A largely helical surface that mixes charged, polar and hydrophobic side chains poses an awkward chemical problem: a binder has to cover the greasy parts while compensating the polar groups for the water they lose. The site in this case, on an ArsR-family transcriptional regulator from Gleimia, set leucine, valine and alanine among lysines, arginines, glutamines and other polar residues. The binder was a nanobody (VHH) of 112 residues.

Target sequence: MSDYSIDEFTAVVDLFKALASRKRLEILRILFDSPKCVHEICELVEISQPLASQHLRVLRQAKIIALESRGRENIYSIADEHVRHLVIDAIEHMSE

Starting nanobody: EVQLVESGGGLVQAGGSLRLSCVASGIDLDLHLMAWYRQPPGNERDWVATIFNTNIDYADSVKGRFTVSRDNAKNTLYLQMNSLEPEDTATYYCWDLDDLIWGQGTLVTVSS

Computed backbone of the complex, before any changes:
């Protein structure tokens, strides 16, 4: 439950906190190409499934990614196109 | 250098309480995904609780008995453990899941 009268920047700070992690940025980067299951994420980012699941939960709670259960697999995808553009722009800018 | 130092463990009778601390240096705890884990004697590490920003999640086995809190001014993570049972006997660790750093652990022994 939010109290807007406390801090109008609270949601923005929460977004930046969710993005302030090397592992979460690595996860987002591979999801920019296509949706992926947890096993693909673990393989590409080179982390264990318990660790990946914790980082994915942070991104889902921040509504940056979405989870769809498809049969026996959980498929993750980028859910916020504004955040996609923000992160892509930041990565491209810092690599110039 | 990132370091996590747990403290507050000890011997306590069943039904008792303990408060564990994890003092962090080299990071700001409010920016990191942090967890408490425990390793019972002869067993693997089990998840206890996770805290990120304002979100806290607990393992079913400790819900209602354990409470996680964070003091950003002291850069310290706490685990308040109430209604302790012998099954809670373990070495308790804090873990920085962003930097992949574990503390050295603090032993909690719950006697019946």
């Amino acid at each position: 439950m939010s109290d807007y009268s406390i801090d109008e920047f609270t949601a923005v700070v929460d977004l930046f906190k969710a993005l302030a992690s090397r592992k979460r940025l690595e996860i987002l980067r591979i999801l920019f190409d296509s949706p992926k299951c947890v096993h693909e994420i673990c393989e590409l980012v080179e982390i264990s499934q318990p660790l990946a699941s914790q980082h994915l939960r942070v991104l889902r709670q921040a509504k940056i990614i979405a989870l769809e259960s498809r049969g026996r697999e959980n498929i993750y995808s980028i859910a916020d196109e504004h955040v996609r553009h923000l992160v892509i722009d930041a990565i491209e800018h810092m690599s110039e | 250098e990132v370091q996590l130092v747990e403290s507050g463990g000890g011997l306590v009778q069943a039904g008792g309480s303990l408060r564990l601390s994890c003092v962090a240096s080299g990071i700001d705890l409010d920016l990191h995904l942090m967890a408490w884990y425990r390793q019972p004697p002869g067993n693997e590490r089990d998840w206890v609780a996770t805290i990120f920003n304002t979100n806290i999640d607990y393992a079913d086995s400790v819900k209602g008995r354990f409470t996680v809190s964070r003091d950003n001014a002291k850069n310290t993570l706490y685990l308040q453990m109430n209604s302790l049972e012998p099954e809670d006997t373990a070495t308790y660790y804090c873990w920085d899941l962003d930097d992949l750093i574990w503390g050295q652990g603090t032993l909690v022994t719950v006697s019946s």

All structures and binding outcomes here are predictions from modelled interfaces, not measurements. Residues are numbered sequentially along each chain, with no antibody scheme.

At the start, the nanobody's CDR1 lay against target Lys17, Gln54, His55 and Val58. CDR2 spanned the site from Asp14 to Gln61, and CDR3 reached Ser21, Arg24 and the patch around Leu51. A script chose each substitution and applied it to the current lead, the best design up to that point.

## Candidate 1: N53D

Binder Asn53, in CDR2, hydrogen-bonded to target Asp14 and Lys17, and N53D replaced its amide with a carboxylate of similar size. The variant was predicted to leave the nanobody less able to bind the target, and the starting design remained the lead.

Asp53 formed a salt bridge with Lys17 but also sat close to the negatively charged Asp14. Repulsion from that neighbour probably outweighed the new attraction.

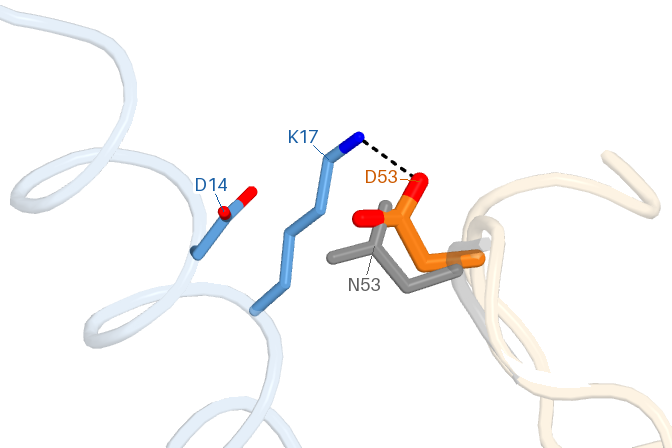
N53D beside target Asp14 and Lys17, with the old side chain in gray, the new one in orange and the target's residues in blue. Here and below, any dashes link polar atoms that lie close in one sampled model; a bond that most other predictions lack is treated as absent in the text.

## Candidate 2: D98E

In CDR3, Asp98 made a hydrogen bond to target Ser21 and a salt bridge with Arg24. D98E lengthened it by a methylene group. As far as predicted binding went, the substitution was beneficial, and this candidate became the current lead.

Glu98 kept the same partners, so the contacts alone did not explain the gain. The longer side chain may have reached them with less strain.

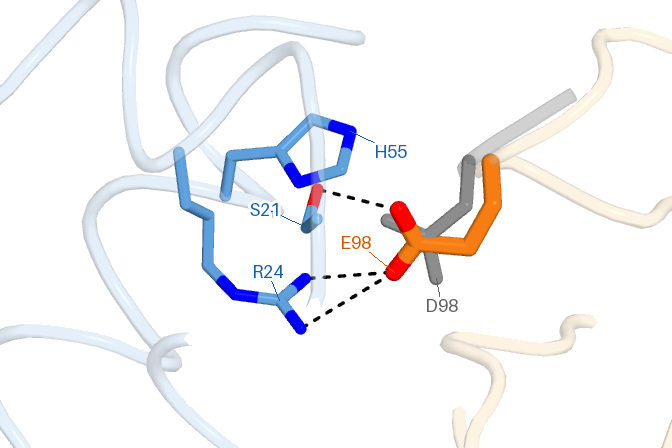
D98E with target Ser21, Arg24 and His55.

## Candidate 3: N53T

N53T put a branched, hydroxyl-bearing side chain in place of the binder amide that bonded to target Asp14 and Lys17. Were it adopted, the target was expected to be held more weakly, so Asn53 stayed.

Thr53 rested against Lys17 without hydrogen-bonding to either partner. Asparagine can donate to an acid while accepting from a lysine, and threonine probably lacked the reach and geometry to do the same here.

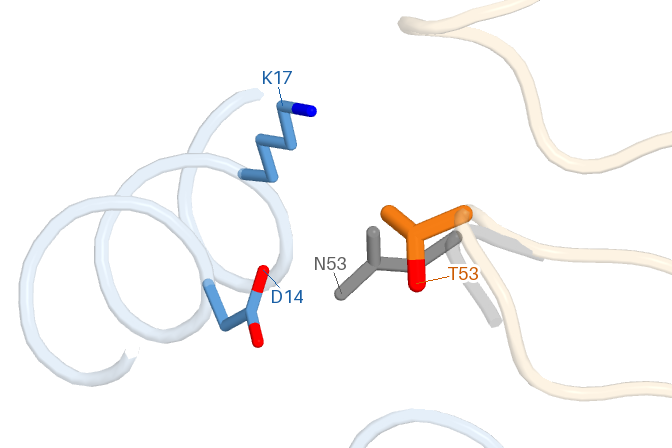
N53T with target Asp14 and Lys17.

## Candidate 4: L97E

Leu97 of CDR3 lay against target Leu51 and Gln54 and made a backbone hydrogen bond to His55. L97E gave this position a negative charge. Applied to the current lead, it strongly disfavored binding in the model and was dropped.

The nanobody could no longer be placed reliably on the target. A likely cause was the loss of hydrophobic contact, together with the cost of stripping water from a carboxylate beside Leu51.

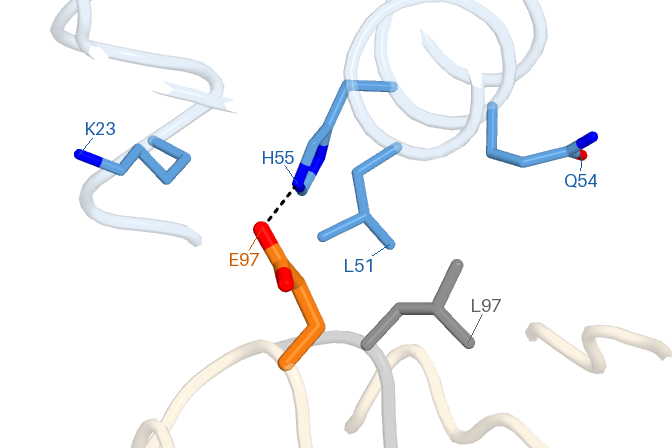
L97E among target Lys23, Leu51, Gln54 and His55.

## Candidate 5: D30E

In the current lead, Asp30 of CDR1 formed a salt bridge with target Lys17. D30E extended that acid, and the computed outcome was essentially flat for binding. The lead kept Asp30.

Glu30 preserved the salt bridge, and elsewhere binder Asp57 gained a hydrogen bond to target Gln61. The flexible lysine could presumably accommodate an acid of either length.

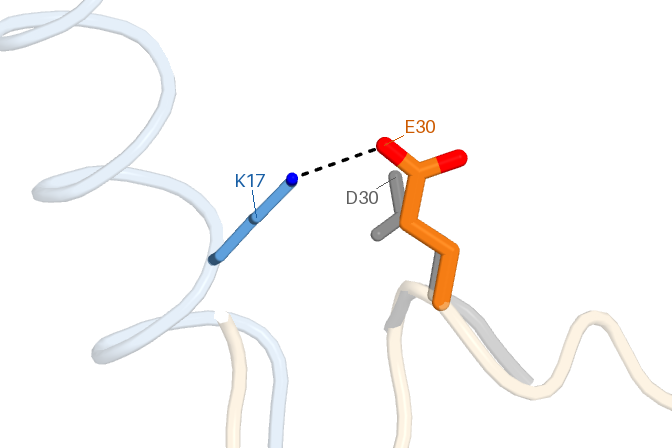
D30E next to target Lys17.

## Candidate 6: N55Q

N55Q lengthened the amide side chain of CDR2 Asn55, which leaned on target Gln61. The variant was predicted to leave the nanobody about as able to bind as before, and it was not carried forward.

Gln55 touched the same target residue. The extra reach apparently found nothing useful.

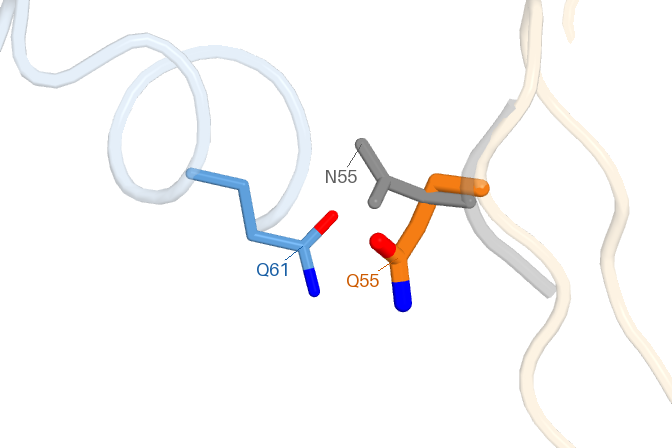
N55Q next to target Gln61.

## Candidate 7: L33V

Leu33 of CDR1 nestled against target Gln54, His55 and Val58. L33V kept the position hydrophobic but shortened the side chain. For predicted binding this was severely detrimental, and Leu33 was retained.

No dependable bound arrangement emerged. Valine branches closer to the backbone and may have fallen short of the surface that leucine covered.

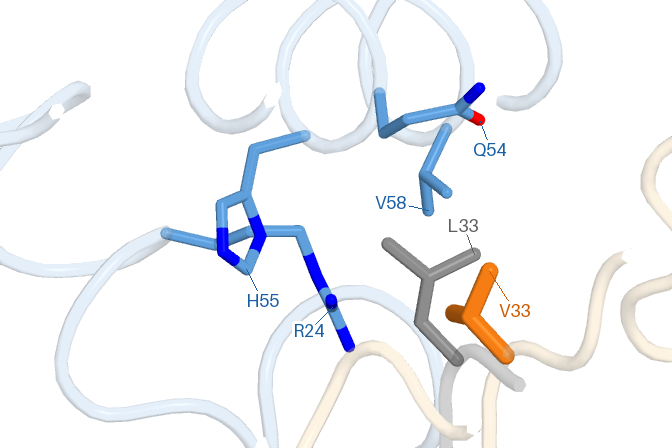
L33V with target Arg24, Gln54, His55 and Val58.

## Candidate 8: F52L

The ring of CDR2 Phe52 touched target Lys17, Ala18, Arg24 and Val58, linking separate stretches of the target chain. F52L exchanged it for a smaller aliphatic group. With this substitution the target was expected to be held more weakly, and the lead was unchanged.

Leu52 kept only the contact with Val58. Elsewhere, binder Trp47 met target Arg57, binder Asn53 settled against Lys17, and binder Asp57 hydrogen-bonded to Gln61. These additions seemingly could not replace the broad coverage of the ring.

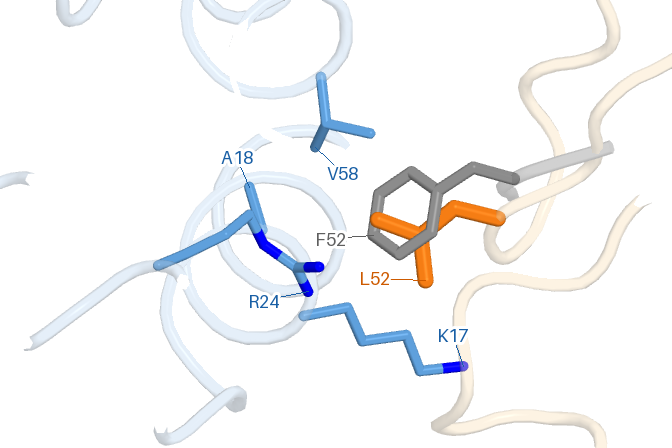
F52L among target Lys17, Ala18, Arg24 and Val58.

## Candidate 9: N55H

N55H placed an imidazole ring where binder Asn55 met target Gln61. Applied to the current lead, it was modelled as roughly binding-neutral and was not kept.

His55 lay against Gln61, as asparagine and glutamine had. This suggested a contact with little preference among these polar shapes.

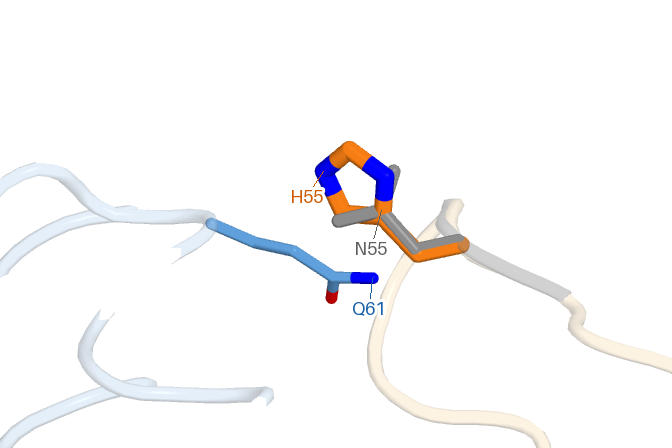
N55H beside target Gln61.

## Candidate 10: L100A

Leu100 of CDR3 contacted target Leu51, and L100A trimmed it to a methyl group. Against the current lead, the computed outcome was about flat for binding, so leucine stayed.

Ala100 only grazed Leu51. Binder Trp95 gained contact with target Pro50, while binder Asp57 gained a hydrogen bond to Gln61 and lost its packing against target Arg57. Either the leucine had contributed little or these adjustments offset its removal.

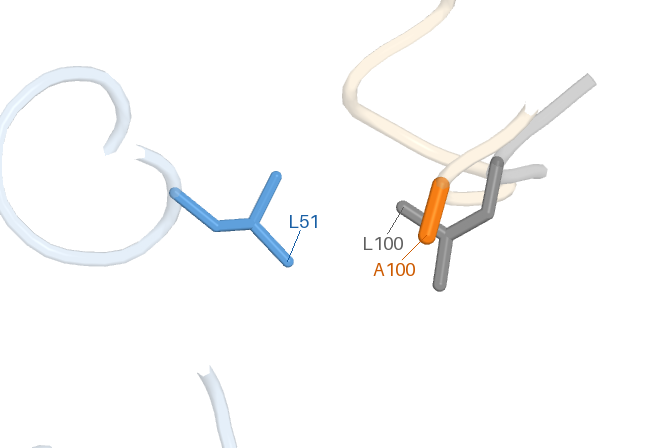
L100A beside target Leu51.

## Candidate 11: N53P

N53P introduced proline at the CDR2 position that hydrogen-bonded to target Asp14 and Lys17. The variant was predicted to leave the nanobody far less able to bind and was discarded.

Its position on the target became uncertain. Proline removes the side-chain amide and the backbone NH and restricts backbone rotation, so it may have distorted the loop that also carried Phe52.

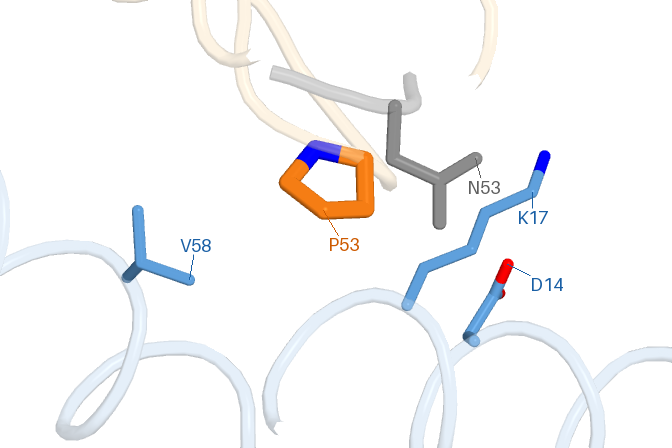
N53P with target Asp14, Lys17 and Val58.

## Candidate 12: F52E

F52E put an acid in place of the binder ring that lay across target Lys17, Ala18, Arg24 and Val58. As far as modelled binding went, it was highly detrimental, and Phe52 remained.

The model gave no trustworthy placement. Although lysine and arginine were nearby, the result suggested that this spot needed a broad nonpolar surface, which leucine had partly supplied and glutamate could not.

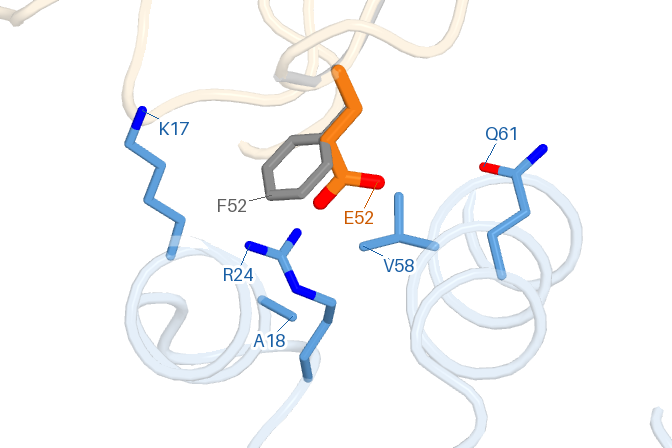
F52E laid onto the earlier design's pose, with target Lys17, Ala18, Arg24, Val58 and Gln61.

## Candidate 13: L97D

L97D substituted a short acid for binder Leu97, which touched target Leu51 and Gln54 and had a backbone hydrogen bond to His55. Were it adopted, the target was expected to be held much more weakly, so it was set aside.

As with glutamate, no convincing complex was found. That acids of both lengths fared so poorly pointed to charge or lost hydrophobic contact, more than reach, as the cause.

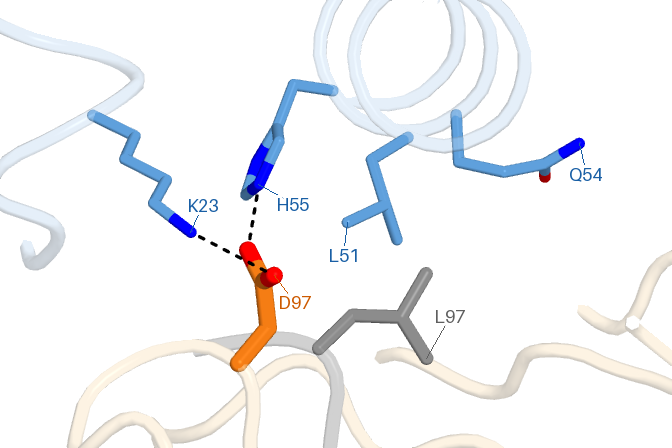
L97D among target Lys23, Leu51, Gln54 and His55.

## Candidate 14: L33M

L33M offered a longer, unbranched side chain where binder Leu33 met target Gln54, His55 and Val58. Applied to the current lead, it was predicted to disfavor binding strongly and was not adopted.

Met33 still touched Gln54 and His55 but lost Val58, and the nanobody shifted on the target. Taken with the valine result, this implied that leucine's shape mattered as well as its hydrophobicity.

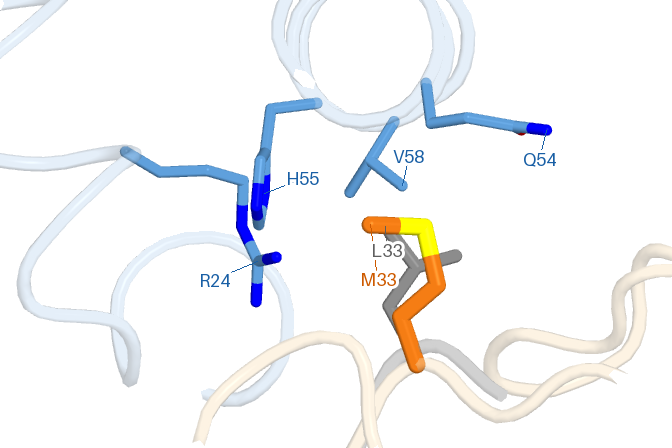
L33M with target Arg24, Gln54, His55 and Val58.

## Candidate 15: L100D

L100D replaced the CDR3 leucine that rested on target Leu51 with a carboxylate. Against the current lead, the computed outcome was strongly positive for binding. This candidate, carrying D98E+L100D, became the lead.

Asp100 still lay against Leu51, binder Trp95 reached target Pro50, and binder Asp57 hydrogen-bonded to Gln61. The same additions had accompanied the neutral L100A, although this time the packing against target Leu51 and Arg57 survived. The contacts therefore did not readily explain so large a gain. Extra negative charge may have suited a site rich in lysine and arginine, but Asp100 formed no salt bridge in the model.

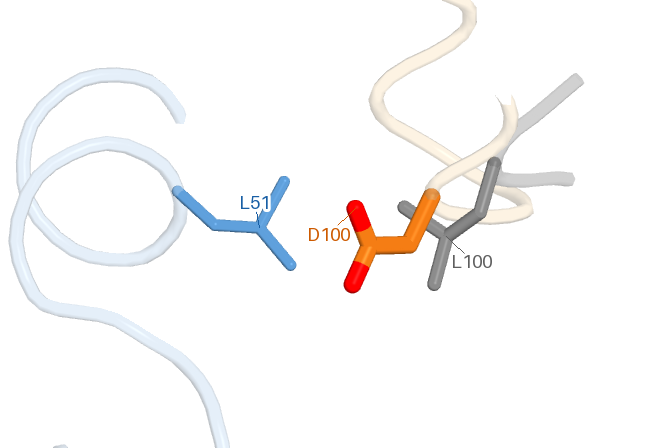
L100D beside target Leu51.

## Candidate 16: N55Q

In the current lead, binder Asn55 only brushed target Gln61, and N55Q was tried in this new setting. The variant was predicted to leave the nanobody about equally able to bind, and Asn55 stayed.

Gln55 also made only glancing contact with Gln61, consistent with a position that contributed little to the interface.

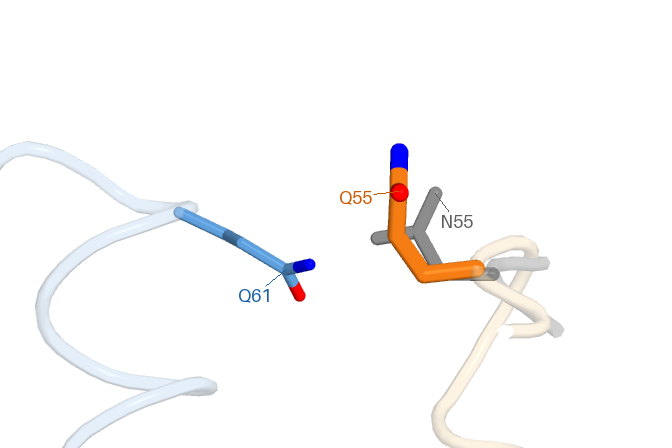
N55Q on the D98E+L100D design, with target Gln61.

## The resulting design

The best design overall was D98E+L100D. It was predicted to bind far better than the starting nanobody, and its interface was modelled with confidence.

Final nanobody: EVQLVESGGGLVQAGGSLRLSCVASGIDLDLHLMAWYRQPPGNERDWVATIFNTNIDYADSVKGRFTVSRDNAKNTLYLQMNSLEPEDTATYYCWDLEDDIWGQGTLVTVSS

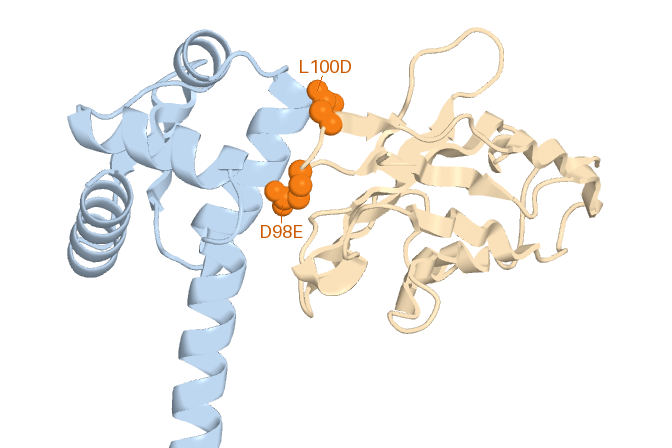
The whole final complex, with the target in pale blue, the binder in pale orange and the substituted side chains, Glu98 and Asp100, as orange spheres.

## What the predictions favored

The predictions favored a closely fitted hydrophobic core on the binder: leucine at 33 against target Gln54, His55 and Val58, phenylalanine at 52 across Lys17, Ala18, Arg24 and Val58, and leucine at 97 against Leu51 and Gln54.

Around that core, they favored a neutral amide at binder position 53 to serve both target Asp14 and Lys17, glutamate over aspartate at 98 for Ser21 and Arg24, and aspartate at 100 beside Leu51. Binder Thr50, Asp57 and Trp95 also engaged the target, chiefly at Gln54, Arg57 and Leu51 respectively, but were never varied. Binder positions 30 and 55 were indifferent to the substitutions tried.

The changes to avoid in the binder were acids at 52 or 97, leucine at 52, valine or methionine at 33, and aspartate, threonine or proline at 53. Although the site was rich in basic residues, added negative charge was predicted to help only at position 100, where it left the hydrophobic core and the hydrogen bonds of Asn53 intact.